# A nanobody against a DUF1934 protein, mutation by mutation

The target was a DUF1934 domain-containing protein from Erysipelotrichaceae: MKRHVQLIELASNKKTFDKEAEVHAVGKAGLEIIMENPEAAGREIWKIFEDSALIDSLYENSIRMIIRKGHPLRMLIRTEFGDMEMEADLIRYECIHQNHQTRAILEYSIPESDEIIGFELKIL

The starting binder was a nanobody (VHH): QLQLVESGGGLVQAGGSMRLSCAASRNIILYIMGWHRQAPGKQRELVAKILFDRTKYADSVKGRFTISRDNTKNTVYLQMNSLKVEDTAVYYCAAEGYFYLDKYWGQGTQVTVSS

Every structure and binding effect described here was computed, not measured. Numbering runs sequentially along each chain, without an antibody scheme.

The site combined hydrophobic strand residues of the target, including Ile63, Ile77, Met84 and Met86, with loops carrying Glu80, Phe81 and Glu115. Of the nanobody's binding loops, CDR1 lay along the target's Ile110 to Glu115, CDR2 gathered around its Phe81, and CDR3 sat by its Tyr59 and Ile63. Each design was made from, and compared with, the best so far, called the parent.

## CDR3 and the target's strands

For Y98L with Y100F, the predicted binding verdict was strongly favorable, and this design became the parent. Binder Tyr100 had made no steady contact, whereas Phe100 rested against target Leu7, Thr16, Glu44 and Phe119, with a backbone hydrogen bond to Glu44. Binder Leu98 kept target Ile77 but gave up Asn61 and Ile63, and binder Arg26 exchanged its salt bridge to target Glu115 for one to Glu9. Removing the hydroxyl at position 100 plausibly made the ring easier to bury, although neither mutation was tested alone.

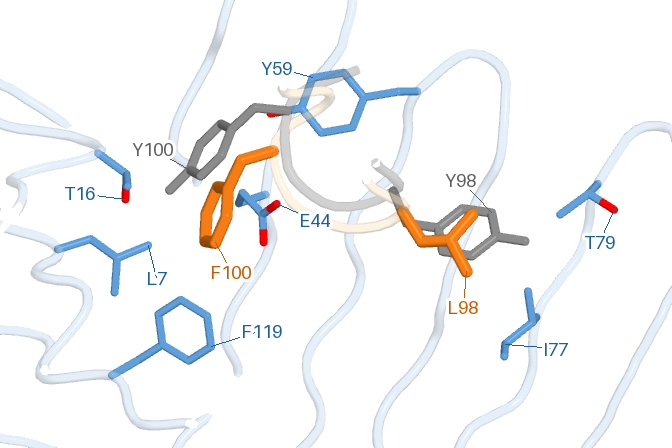
Y98L and Y100F, with old side chains gray, new ones orange, and target residues including Leu7, Glu44, Ile77 and Phe119 blue. Throughout, dashed lines are the polar contacts of just the one model drawn; the text counts only contacts that most of the models share.

## CDR1, CDR2 and the acidic edges

With R26W and N27Y applied, binding was expected to stay about the same, so the parent remained. Binder Trp26 lay against target Ser12 in place of the Glu9 salt bridge. Binder Tyr27 hydrogen-bonded to target Glu9 instead of Ser113 and reached Ala11 and Ile117. The gains and losses may have cancelled.

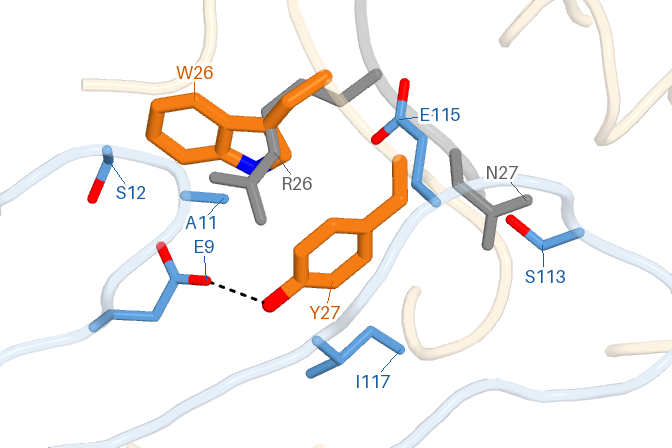
R26W and N27Y beside target Glu9, Ser12, Ser113 and Glu115.

I'd call F52R neutral for predicted binding, and it was not kept. Binder Phe52 had covered target Ile77, Met84 and Met86, while arginine touched only Met86, which binder Leu30 now also reached. Arginine's long aliphatic stem and the help from Leu30 may have made up for the ring.

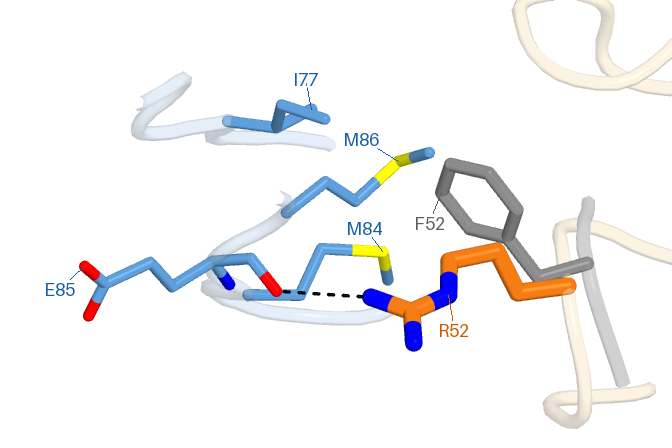
F52R with target Ile77, Met84 and Met86.

The design carrying I29H and F52T showed reduced binding in the prediction. Binder His29 retained target Ile110 but lost Glu112 and Ser113. Binder Thr52 lost target Ile77 and only grazed Met84 and Met86. Thinner packing at either position could have been responsible.

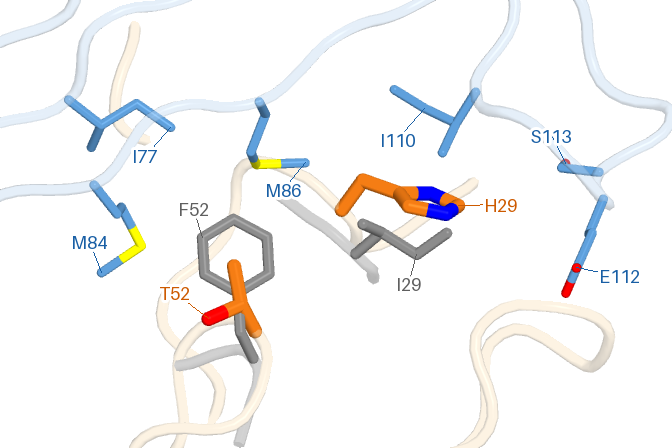
I29H and F52T with target Ile77, Met84, Met86 and Ile110.

With N27R and K56W introduced, the modelled affinity fell. Binder Arg27 gained salt bridges to target Glu9 and Glu115 but lost asparagine's hydrogen bonds. Binder Trp56 still touched target Phe81, but lacked lysine's salt bridge to Glu80 and its hydrogen bond to that residue's backbone. Binder Ile32 also left target Phe81. The new charge pairs apparently did not repay these losses.

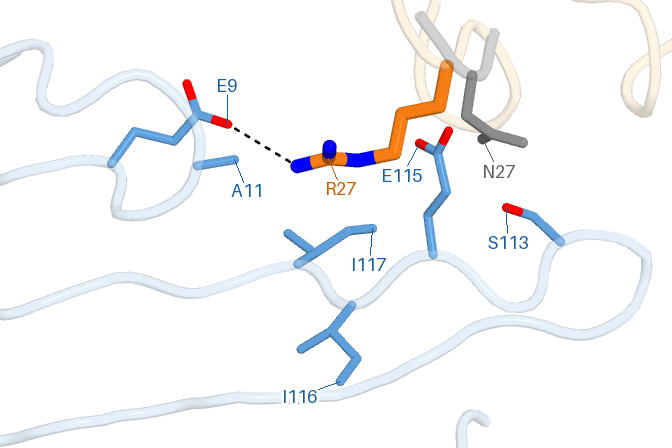
N27R near target Glu9, Ser113, Glu115 and Ile117.

## Around target Phe81 and Phe119

For K49Y with F100K, the computed binding verdict was unfavorable. Binder Tyr49 stayed against target Phe81 but lost the salt bridge to Glu80. Binder Lys100 held no steady contact where the ring had met target Leu7 and Phe119. Burying a charge among such residues is costly, though either mutation could have contributed.

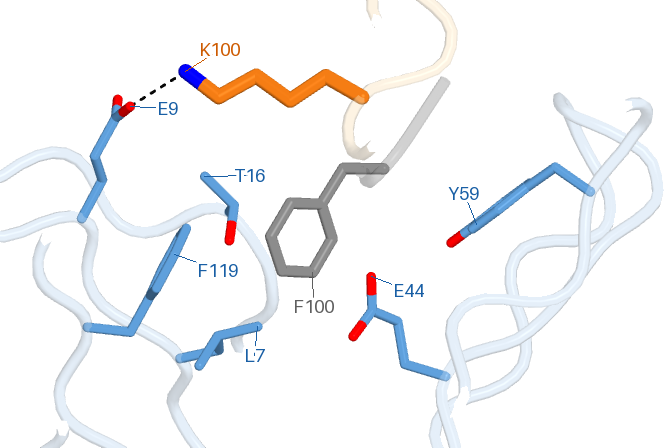
F100K with target Leu7, Thr16, Glu44 and Phe119.

When N27Q and F99V were applied, binding was predicted to strengthen, and this design became the parent. Binder Gln27 lost the hydrogen bond to target Ser113, kept the backbone bond to Glu115, and extended to Ile117. Binder Val99 retained target Ile63 and Met65 while trading Ser57 for Phe119. Each mutation exchanged a polar partner for a hydrophobic one, which may have helped, but their shares could not be separated.

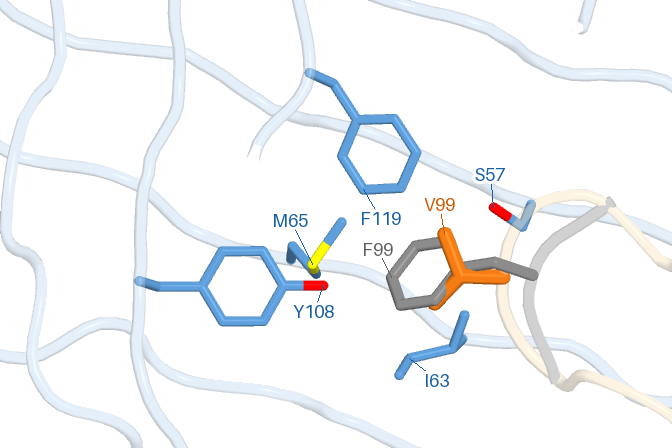
F99V among target Ser57, Ile63, Met65 and Phe119.

I'd call R54I with F100N a loss for predicted binding. Binder Arg54 had hydrogen-bonded to the backbone of target Phe81 and lain against both Phe81 and Met84, whereas isoleucine kept only the Phe81 packing. The small, polar Asn100 of the binder held none of the ring's contacts. Both CDR2 and CDR3 had therefore given something up.

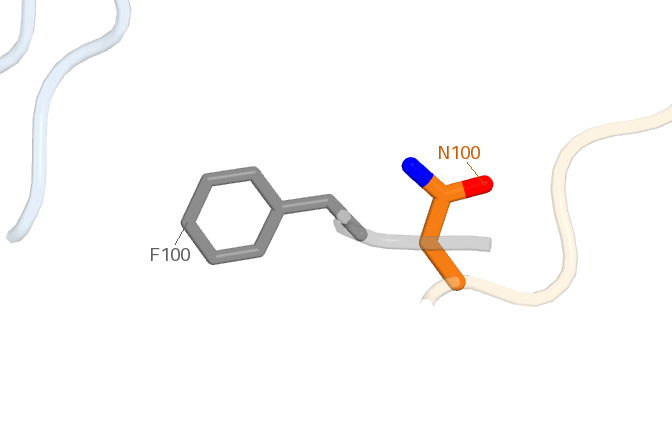
F100N, with the old binder laid onto the new pose and no target residue near enough to draw.

The design with I29Y and R54W showed weaker computed binding. Binder Tyr29 added target Met86 to its neighbors. Binder Trp54 spread over target Phe81, Gly82 and Asp83, but lost Met84 and the hydrogen bond to the Phe81 backbone. Binder Ile32, Leu51 and Lys56 also shed some packing nearby, suggesting that the added bulk disturbed the fit.

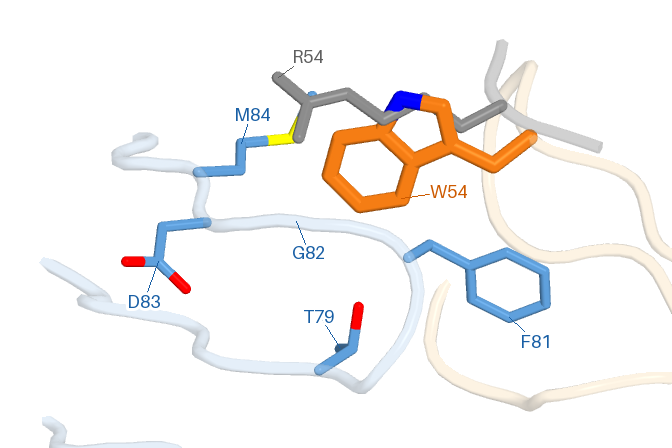
R54W beside target Phe81, Gly82, Asp83 and Met84.

With I32Y and F52A introduced, predicted affinity fell sharply. Binder Tyr32 kept target Phe81 and added hydrogen bonds to Asn61 and the Glu80 backbone, while binder Lys56 lost its own bond to that backbone. Binder Ala52 reached only target Met84, leaving Ile77 and Met86. Tyrosine may have competed with Lys56, and alanine may have left a gap.

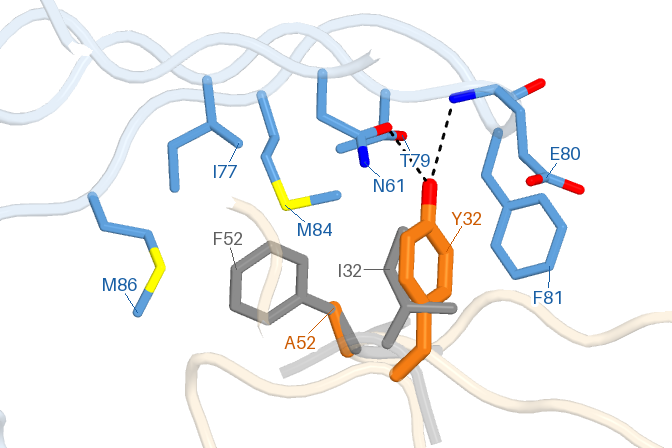
I32Y and F52A with target Asn61, Ile77, Glu80, Phe81 and Met84.

## CDR3 and its neighbors

Looking at L98F, the predicted binding verdict was neutral, and leucine stayed. Binder Phe98 kept target Ile63 and Ile77 and added Asn61 and Thr79, but binder Val99 lost target Ile63 and Met65. The larger side chain seemed to redistribute packing without improving it.

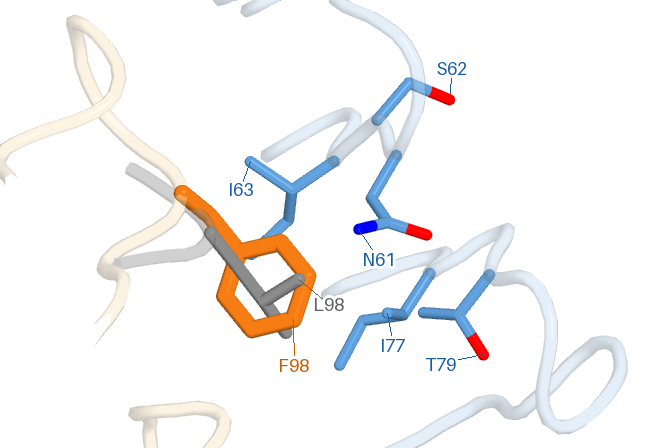
L98F with target Asn61, Ile63, Ile77 and Thr79.

When L51Y and F100V were applied, binding was expected to weaken. Binder Tyr51 traded target Met84 for Ile77, which binder Phe52 then lost. Binder Val100 touched target Thr16 and Phe119 but lacked the ring's contacts with Leu7, Glu44 and Trp46, including the backbone hydrogen bond. Hydrophobicity without reach may have been insufficient, although the change at position 51 clouded that reading.

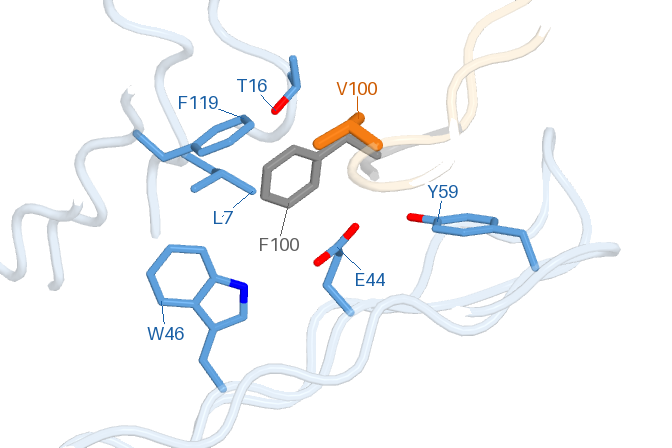
F100V with target Leu7, Thr16, Glu44, Trp46 and Phe119.

I'd call Q27D with L101D a heavy loss for modelled binding. Binder Asp27 hydrogen-bonded to target Ser113, but lost Ile117 and put a negative charge beside Glu115. Binder Asp101 kept target Ala40 and lost Tyr59. Repulsion from this acidic site was a plausible cause, though neither aspartate was tested alone.

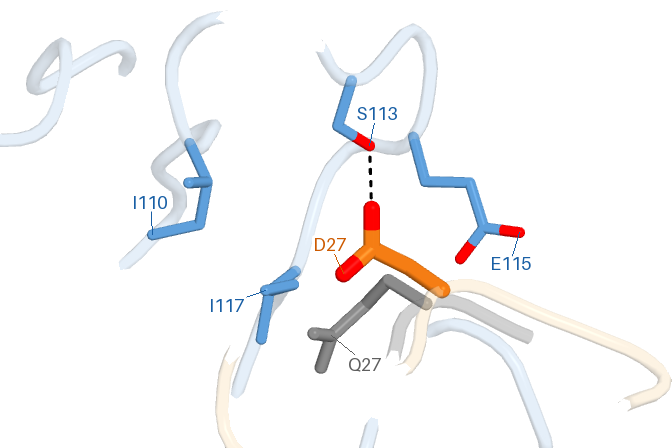
Q27D near target Ser113, Glu115 and Ile117.

The L101S design showed improved predicted binding and became the parent. Binder Leu101 had touched target Ala40 and Tyr59, while serine touched only Tyr59. Binder Val99 also lost target Ile63 and Met65. The gain belonged to this single mutation, but the contacts did not explain it.

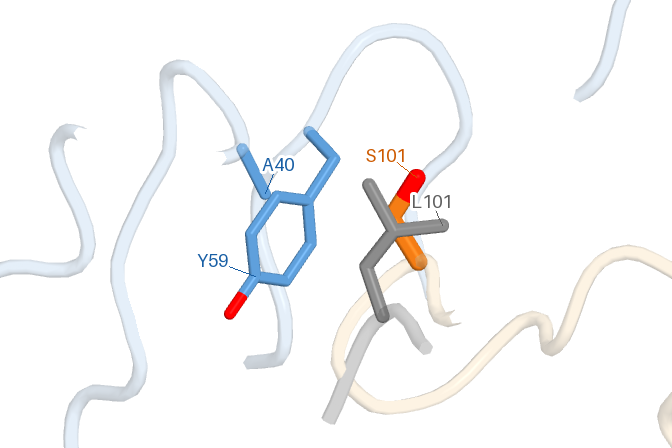
L101S with target Ala40 and Tyr59.

## CDR2 and the surface around target Met84

With R26S and F52Y introduced, the computed affinity dropped. Binder Ser26 lost the salt bridge to target Glu9 and merely brushed Glu115. Binder Tyr52 kept target Met84 and Met86 but lost Ile77. Either the missing charge or a hydroxyl in hydrophobic surroundings could have accounted for the result.

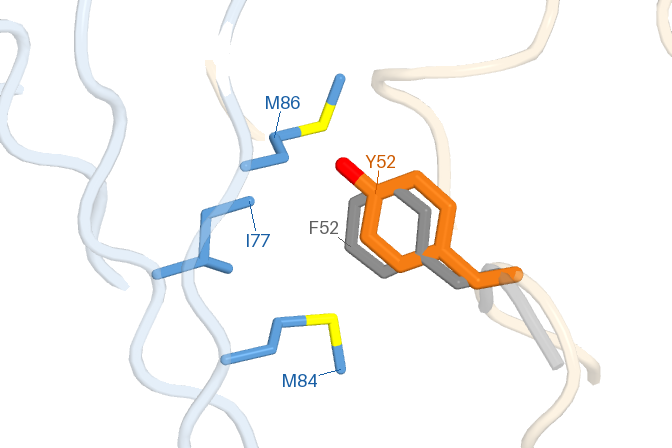
F52Y with target Ile77, Met84 and Met86.

For R54V, the predicted binding verdict was unfavorable. In this parent, binder Arg54 hydrogen-bonded to the backbones of target Phe81 and Asp83 and leaned on Phe81 and Met84. Valine retained only the Phe81 packing. This isolated mutation suggested that arginine's reach and hydrogen bonding mattered, consistent with the designs carrying isoleucine or tryptophan there.

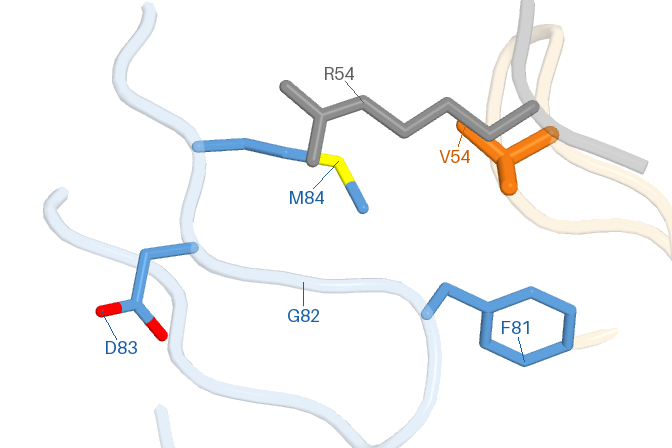
R54V beside target Phe81, Gly82, Asp83 and Met84.

## The whole interface

The highest-ranked design carried N27Q, Y98L, F99V, Y100F and L101S. It was predicted to bind far better than the start, with a confidently modelled interface.

Its sequence was: QLQLVESGGGLVQAGGSMRLSCAASRQIILYIMGWHRQAPGKQRELVAKILFDRTKYADSVKGRFTISRDNTKNTVYLQMNSLKVEDTAVYYCAAEGLVFSDKYWGQGTQVTVSS

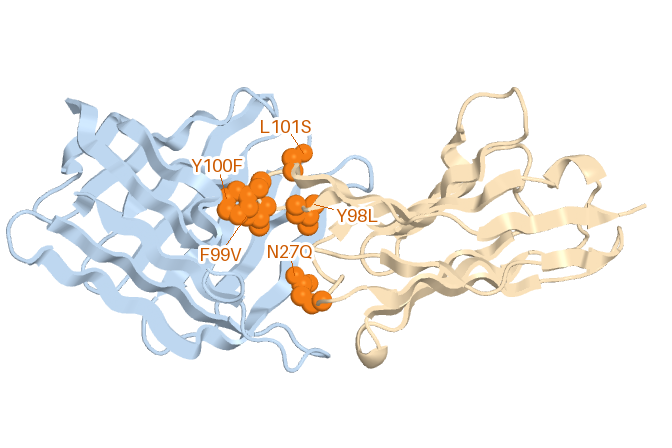
The final complex, with the target pale blue, the binder pale orange, and side chains that differ from the start as orange spheres.

In the binder's CDR3, the predictions favored phenylalanine at 100, against target Leu7, Thr16, Glu44 and Phe119, although that position always changed alongside another. Leucine and phenylalanine served about equally at binder position 98, and serine outranked leucine at 101. Binder Val99 was carried forward but ended without a steady contact.

In CDR2, they favored binder Arg54 bonding to the target backbone, with Lys49 and Lys56 paired to target Glu80. Binder Leu51 and Phe52 supplied hydrophobic packing around target Met84, though arginine was tolerated at 52. In CDR1, the preferred design placed binder Arg26 at target Glu9, binder Gln27 along target Glu115 and Ile117, and aliphatic side chains at 29, 30 and 32.

The clearest thing to avoid was replacing binder Arg54. Paired mutations also argued against aspartates at binder positions 27 and 101, small residues at 52, small or polar ones at 100, and aromatic substitutions crowding the target's Glu80 and Phe81 loop.